The target is an RNA-binding protein from Helicobacter.

Target sequence: MVERFIEEYAKKIALYPEKIRAESRRDGENVEIILYASQEDMGKFIGKNGKMIHSLKTVLSGCKVKNGLSCRISIQSL

Starting antibody Fv, with heavy (HC) and light (LC) chains each numbered sequentially: VH: QITLKESGPTLVKPTQTLTLTCTFSGFSLSNALIAVSWIRQPPGKALEWLASIYILNKKFYNPSLKSRLTVTKDTSKNQVVLTMTNMDPVDTATYYCARLYMQYFDYWGQGTLVTVSS VL: DIQMTQSPSSLSTSVGDRVTITCRASQDVGYNRAWYQQKPGKAPKLLIYDTDNLESGVASRFSGSGSGTDFTFTISSLQPEDVATYFCQQNYDNLSTFGQGTKLEIK

Folding the sequences together gives this model.
Amino acid sequence: MVERFIEEYAKKIALYPEKIRAESRRDGENVEIILYASQEDMGKFIGKNGKMIHSLKTVLSGCKVKNGLSCRISIQSL
Amino acid sequence: QITLKESGPTLVKPTQTLTLTCTFSGFSLSNALIAVSWIRQPPGKALEWLASIYILNKKFYNPSLKSRLTVTKDTSKNQVVLTMTNMDPVDTATYYCARLYMQYFDYWGQGTLVTVSS
Amino acid sequence: DIQMTQSPSSLSTSVGDRVTITCRASQDVGYNRAWYQQKPGKAPKLLIYDTDNLESGVASRFSGSGSGTDFTFTISSLQPEDVATYFCQQNYDNLSTFGQGTKLEIK
């Protein structure tokens, strides 16, 4: 599932990779992905120059192309 | 359902400070990929982004207006507040708050027209 | 400060025609580009995000393309309900700028 790729990506950049967890909820063709991170890691996902957001967008676009699903992500603290 | 609504004065005198409040529902500023933003549009003219505020009080401002702008939030009330100092008639515009999700504005308020006049 | 220059500023054409609007950024903004439709008295509506992705519920006659500094928005076959002003937008470095807009009318 796409949440596994997002989880792996987030773990590579986190100060506390052991607290990174992703889950998904599906409602028809809509998938909501929730990435949980430590409070200390939350600012990393806001980003600048957009490099991290581009990586997330690339993974989410794979949702649509390969599976016909509309995927959205939220990133929240534990 | 996601909504945003602007509130505040519709008439402001030159040199006064404008304070606008955006009240939103259907989402929260707990998602690191979401900001609430202010955009304005003078009558018949282009959109101009003013400010964005994320979680952790991380803020971004239009560089040409930065000295006049302050954005704050009250997470418990689902509100974001814009303050713009030293208003001038050229600042007459419709002011929108909008949700910025992953660098694009997916939901907008209806806007509020603010007229700056003596 | 990244400037977005949109062309043309206005366009009058016929139902069924192909419409092309261009936007040029003053520097490379990657994929951080979107297109909005605005009807009189209304807030803008997102049509295209990340250069070429349609927002949910947006008609397939709308499309986007481009790379680097040059972006193109296309309506493959103009419909009466497409009369509006269209804006491009970028958000590189969390600093958003919009093009000046293109007013689209039907002859």

All structures and binding effects described here are computed, and none has been tested by experiment.

The first mutant, LC p.Asp93Leu, replaces a CDR-L3 aspartate that rests against target loop residue Asn49 and hydrogen-bonds to its backbone. Relative to the starting design, the substitution makes the predicted interaction much weaker. The mutant cannot be placed on the target with confidence, so its contacts are unknown, although a leucine side chain could not supply a hydrogen bond. The starting design remains the current lead.

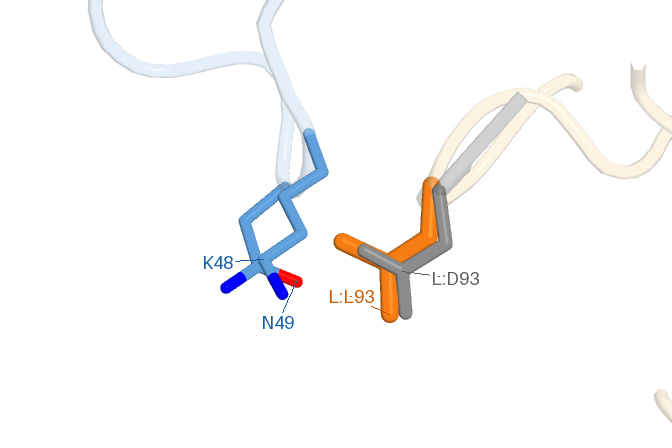
LC p.Asp93Leu laid onto the starting pose beside target Lys48 and Asn49, with the old side chain gray, the new one orange and target residues blue. Dashes in these pictures mark polar contacts in a single prediction; the text goes by what most predictions agree on, which may be fewer bonds.

HC p.Leu56Phe alters a CDR-H2 leucine that touches Met42 on a target helix. Predicted binding improves over the current lead, and the substitution is kept. The phenylalanine retains target Met42 and also reaches Gln39 and Ile46, while nearby contacts rearrange. Its broad ring probably covers this largely nonpolar patch more fully than leucine does.

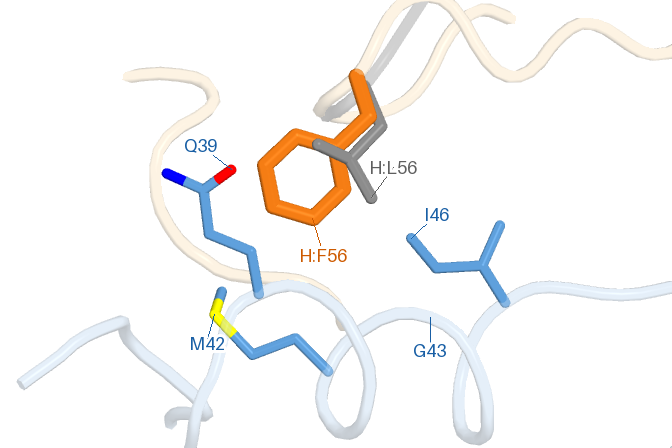
HC p.Leu56Phe with target Gln39, Met42, Gly43 and Ile46.

In HC p.Asn31Ser + LC p.Tyr31Asn, the original CDR-H1 asparagine lies against target Ser74 and hydrogen-bonds to the backbone of Ile75, while the CDR-L1 tyrosine touches target His54. This mutant is predicted to bind tighter than the current lead, and both substitutions are carried forward. HC Ser31 preserves both contacts, whereas LC Asn31 has no stable partner. Elsewhere, HC Ile55 regains a contact with target Met42, and HC Gln103 forms a hydrogen bond to target Lys57. Smaller side chains may let the loops settle better, but neither substitution can be credited alone.

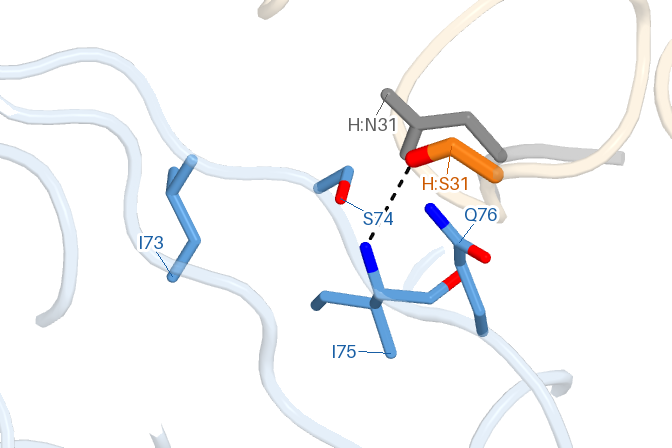
HC p.Asn31Ser with target Ile73, Ser74, Ile75 and Gln76.

LC p.Asp52Ser removes a negative charge from a CDR-L2 position that has no lasting contact with the target. The modelled interaction is essentially undisturbed. Serine likewise finds no partner, which probably explains the indifference, and the current lead keeps its aspartate.

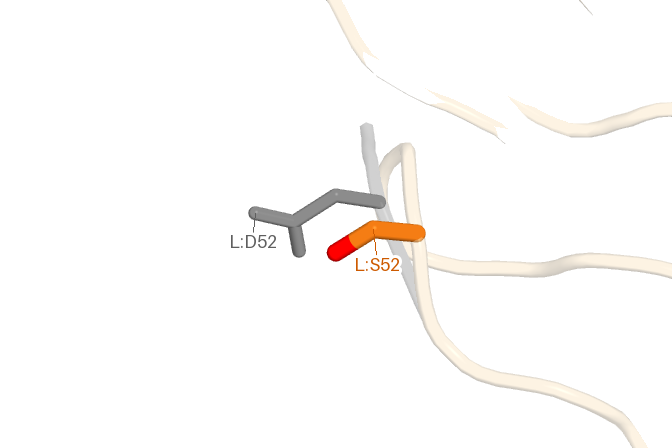
LC p.Asp52Ser, with no target residue near enough to be drawn.

HC p.Gln103Thr shortens the CDR-H3 residue that hydrogen-bonds to target Lys57. Relative to the current lead, it makes the predicted interaction stronger, and it is adopted. Threonine keeps the hydrogen bond and also packs against the lysine. The backbone of HC Met102 gives up its own bond to that lysine, but LC Asn32 and the backbone of LC Asn31 each gain one. A compact polar residue seems to let both chains gather around this charged helix residue.

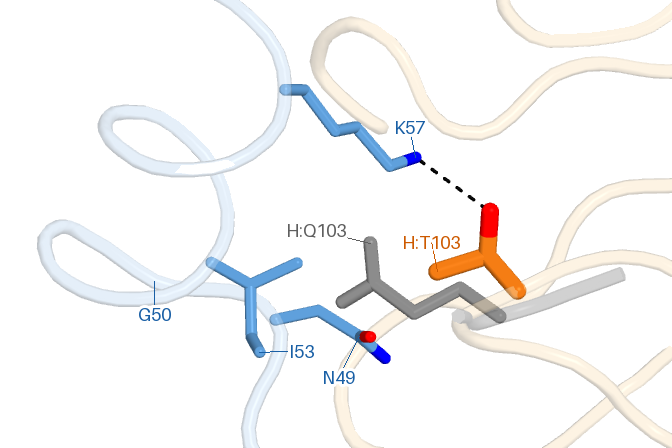
HC p.Gln103Thr with target Asn49, Gly50, Ile53 and Lys57.

HC p.Leu33Trp + p.Tyr104Lys replaces a CDR-H1 leucine seated on target Ile73 and Ile75, and a CDR-H3 tyrosine that grazes target Arg72. Predicted binding deteriorates sharply, and the current lead stands. The tryptophan keeps both isoleucines, adds target Met52, Ile53 and Leu56, and hydrogen-bonds to the backbone of target Phe45. The lysine makes no persistent contact. Crowding by the indole or a new positive charge near the target arginine could be responsible, and the pair does not distinguish them.

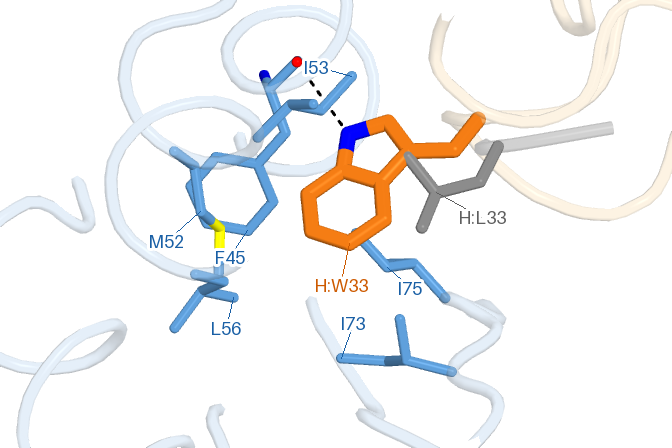
HC p.Leu33Trp with target Phe45, Met52, Ile53, Leu56, Ile73 and Ile75.

HC p.Ile55Trp + p.Thr103Gln enlarges a CDR-H2 residue that touches target Met42 and restores glutamine in place of the threonine bonded to target Lys57. The mutant is expected to bind far more weakly than the current lead and is set aside. The tryptophan finds no stable contact. The glutamine touches target Ile53 and Lys57 without the hydrogen bond, and LC Asn31 also loses its bond to that lysine. Given the earlier comparison at HC position 103, glutamine probably explains part of the loss, and the tryptophan may add to it.

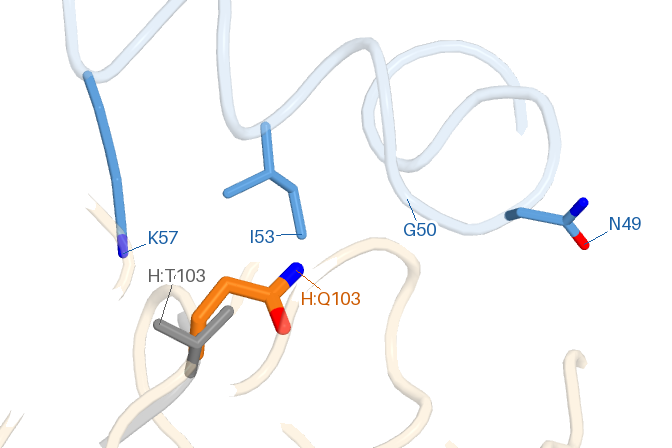
HC p.Thr103Gln with target Asn49, Gly50, Ile53 and Lys57.

HC p.Ala32Phe concerns a CDR-H1 alanine that touches target Met42 and Ile75 and shares a backbone-to-backbone hydrogen bond with the latter, a strand residue. The predicted interaction is severely undermined, so alanine stays. The ring reaches target Phe45, Ile46, Met52, Ile53 and Leu56 as well, but HC positions 31 and 32 both lose their hydrogen bonds to the strand. Its bulk likely pushes the loop out of register, at a cost that extra nonpolar contact does not repay.

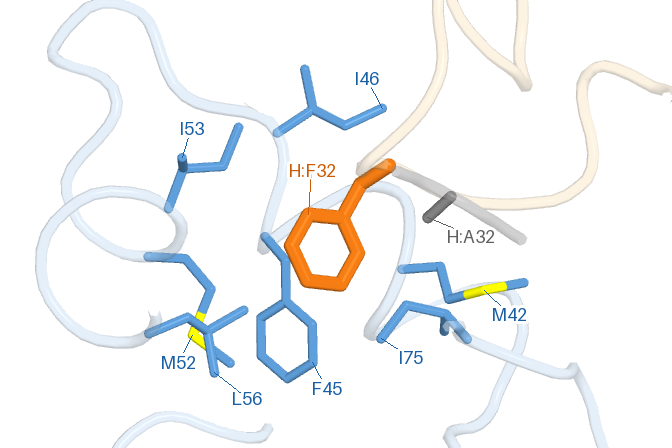
HC p.Ala32Phe with target Met42, Phe45, Ile46, Met52, Ile53, Leu56 and Ile75.

HC p.Tyr101Ser trims a CDR-H3 tyrosine that lies against target Arg72 and hydrogen-bonds to the backbone of Ile73. The substitution makes the computed interaction weaker than that of the current lead and is not kept. Serine holds neither contact. It retains a hydroxyl, but presumably needs the ring to carry that group to the strand and to offer the arginine a flat surface.

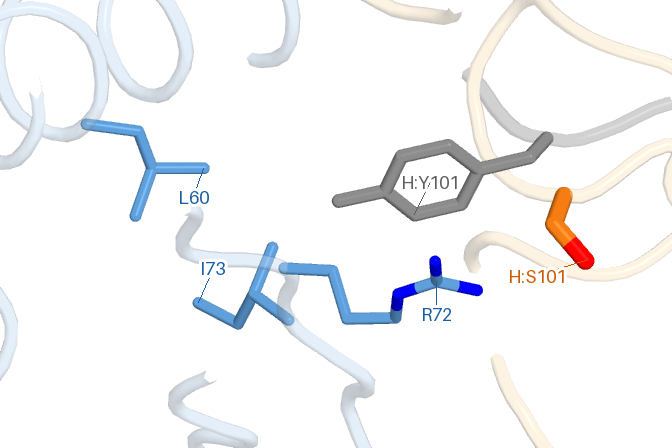
HC p.Tyr101Ser with target Leu60, Arg72 and Ile73.

HC p.Thr103Trp puts an indole where threonine touches and hydrogen-bonds to target Lys57. Predicted binding deteriorates versus the current lead, which is retained. Tryptophan spreads over target Lys48, Asn49, Ile53 and Lys57, but the bonds to Lys57 from this position and from LC Asn31 disappear. HC Met102 also leaves target Ile53 and Leu56. The large ring appears to disrupt an arrangement that threonine supports.

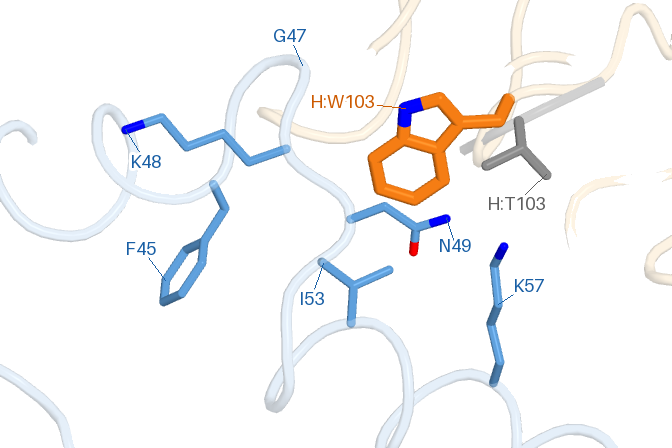
HC p.Thr103Trp with target Phe45, Gly47, Lys48, Asn49, Ile53 and Lys57.

HC p.Phe56His exchanges the ring that covers target Gln39, Met42 and Ile46. This mutant is predicted to bind more weakly than the current lead and is dropped. Histidine touches target Met42 and Gly43 but no longer Gln39 or Ile46. Together with the leucine comparison, this suggests that the patch rewards a side chain that is both broad and hydrophobic.

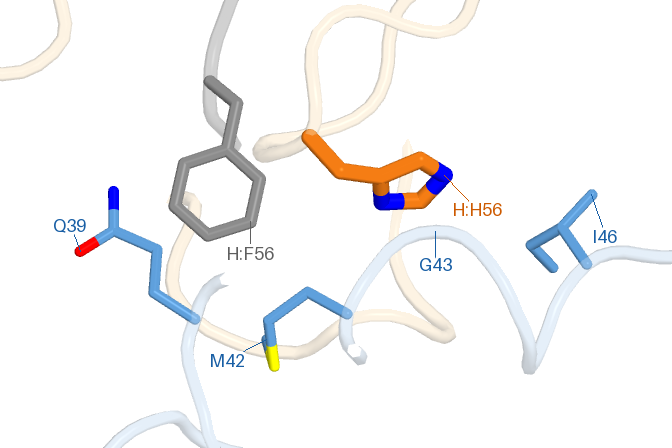
HC p.Phe56His with target Gln39, Met42, Gly43 and Ile46.

HC p.Ile55Val + p.Tyr101Gln changes the isoleucine on target Met42 and the tyrosine that engages target Arg72 and Ile73. With this pair, the modelled interaction is greatly undermined, and neither substitution is kept. Valine loses the methionine, and glutamine only brushes target Ile73. Loss of the tyrosine's ring and hydrogen bond probably contributes, as with serine, but the share due to valine is unresolved.

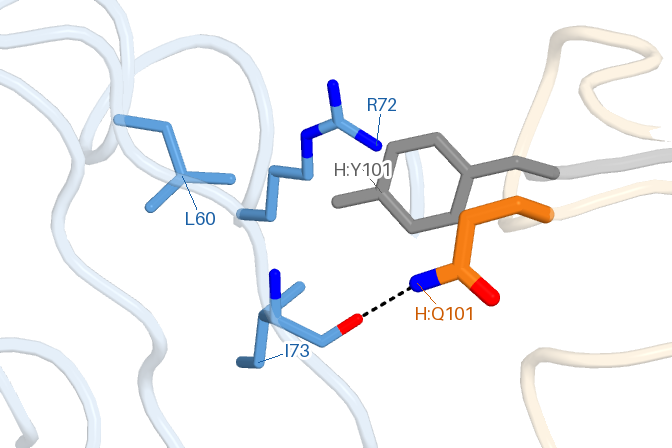
HC p.Tyr101Gln with target Leu60, Arg72 and Ile73.

LC p.Asp50Pro replaces the CDR-L2 aspartate that sits against target Lys57 in a salt bridge. Relative to the current lead, it makes the predicted interaction far weaker, and aspartate is retained. Proline has no steady partner, and HC Thr103 and LC Asn31 lose hold of the lysine too. The salt bridge may organize this whole polar cluster, although proline could also distort the loop.

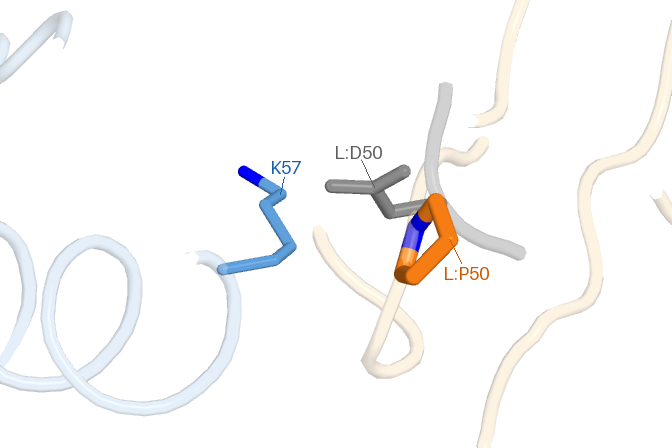
LC p.Asp50Pro with target Lys57.

HC p.Ala32Trp returns to the alanine that touches target Met42 and pairs with the backbone of Ile75. The mutant is expected to bind much more weakly than the current lead and is not adopted. Tryptophan reaches the same nonpolar residues as phenylalanine and likewise forfeits the backbone pairing. The agreement suggests that this position must stay small for the two main chains to meet.

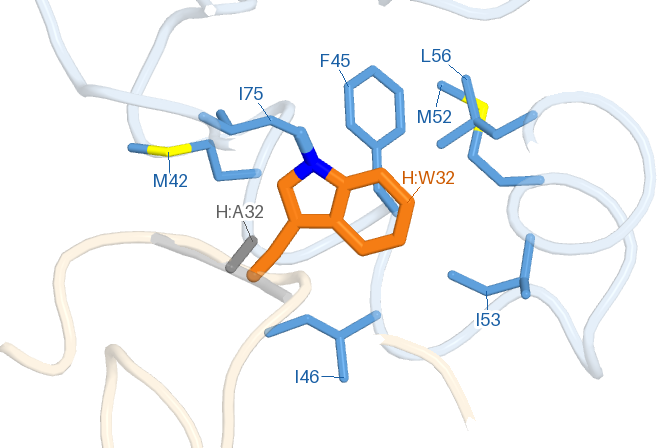
HC p.Ala32Trp with target Met42, Phe45, Ile46, Met52, Ile53, Leu56 and Ile75.

HC p.Tyr54Phe removes the hydroxyl from a CDR-H2 tyrosine resting on target Ile46. Predicted binding holds about steady, and the current lead is unchanged. Phenylalanine makes the same contact, so the ring appears to do the work here.

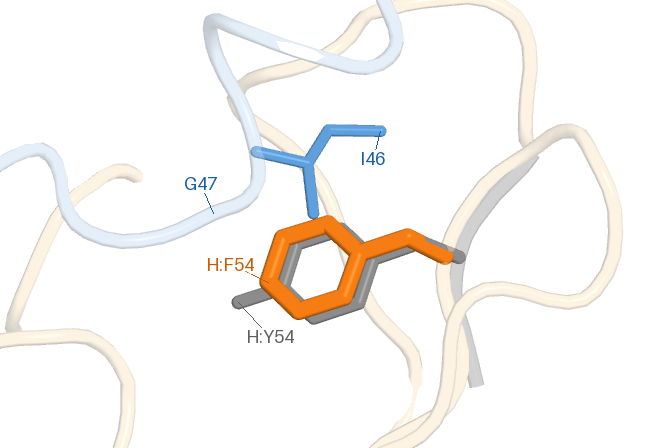
HC p.Tyr54Phe with target Ile46 and Gly47.

HC p.Tyr101Arg introduces a positive charge where tyrosine meets target Arg72 and the backbone of Ile73. The computed interaction is strongly undermined, so tyrosine stays. The new arginine forms a salt bridge with target Glu32 but also lies against target Arg72. The pose shifts, and HC Ser31 and Ala32 lose contacts with the target strand, including the backbone pairing. Repulsion between the arginines plausibly compounds the loss of the tyrosine.

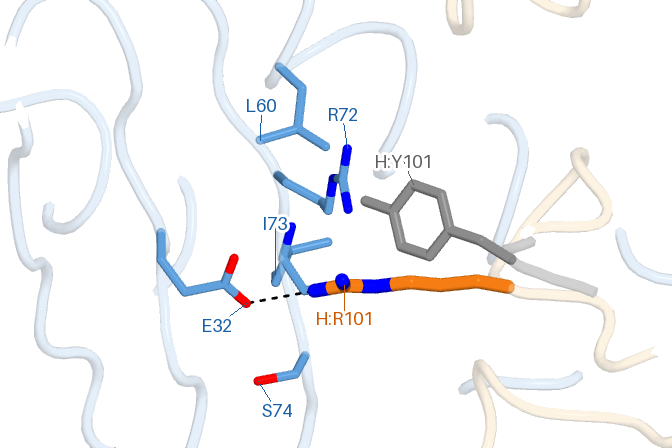
HC p.Tyr101Arg with target Glu32, Leu60, Arg72, Ile73 and Ser74.

The best design overall carries HC p.Asn31Ser + HC p.Leu56Phe + HC p.Gln103Thr + LC p.Tyr31Asn. Its interface is modelled with confidence, and it is predicted to bind far better than the starting design.

Final sequence: VH: QITLKESGPTLVKPTQTLTLTCTFSGFSLSSALIAVSWIRQPPGKALEWLASIYIFNKKFYNPSLKSRLTVTKDTSKNQVVLTMTNMDPVDTATYYCARLYMTYFDYWGQGTLVTVSS VL: DIQMTQSPSSLSTSVGDRVTITCRASQDVGNNRAWYQQKPGKAPKLLIYDTDNLESGVASRFSGSGSGTDFTFTISSLQPEDVATYFCQQNYDNLSTFGQGTKLEIK

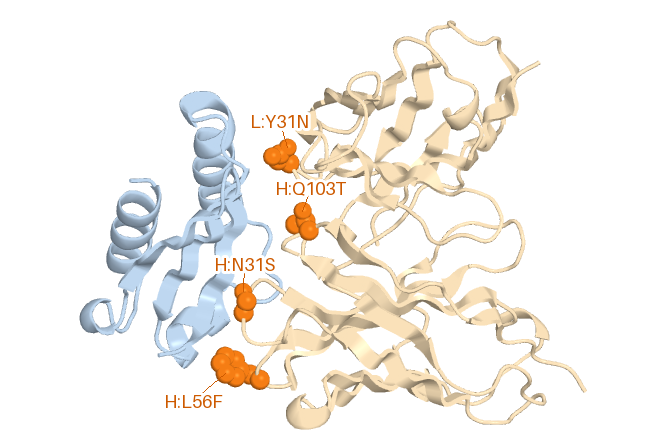
The final complex, with the target pale blue, the binder pale orange and side chains that differ from the start as orange spheres.

The predictions favor a binder that engages three parts of this target. Along the target strand from Arg72 to Ile75, they favor hydrogen bonds to the backbone, with a small residue at HC 32 and tyrosine at HC 101, accompanied by HC Ser31 and Leu33. Over target Met42 and Ile46, they favor a hydrophobic ring at HC 56, while tyrosine and phenylalanine serve about equally at HC 54. Around target Lys57, they favor aspartate at LC 50 and a compact hydrogen-bonding residue at HC 103, supported by LC Asn31 and Asn32. Aspartate is also preferred to leucine at LC 93, although the final contacts do not show why.

The changes to avoid are large rings at HC 32 or 103, a smaller polar ring at HC 56, loss of the salt bridge to target Lys57, and positive charge beside target Arg72. In these models, touching more of the target does not make up for breaking its hydrogen bonds to the binder.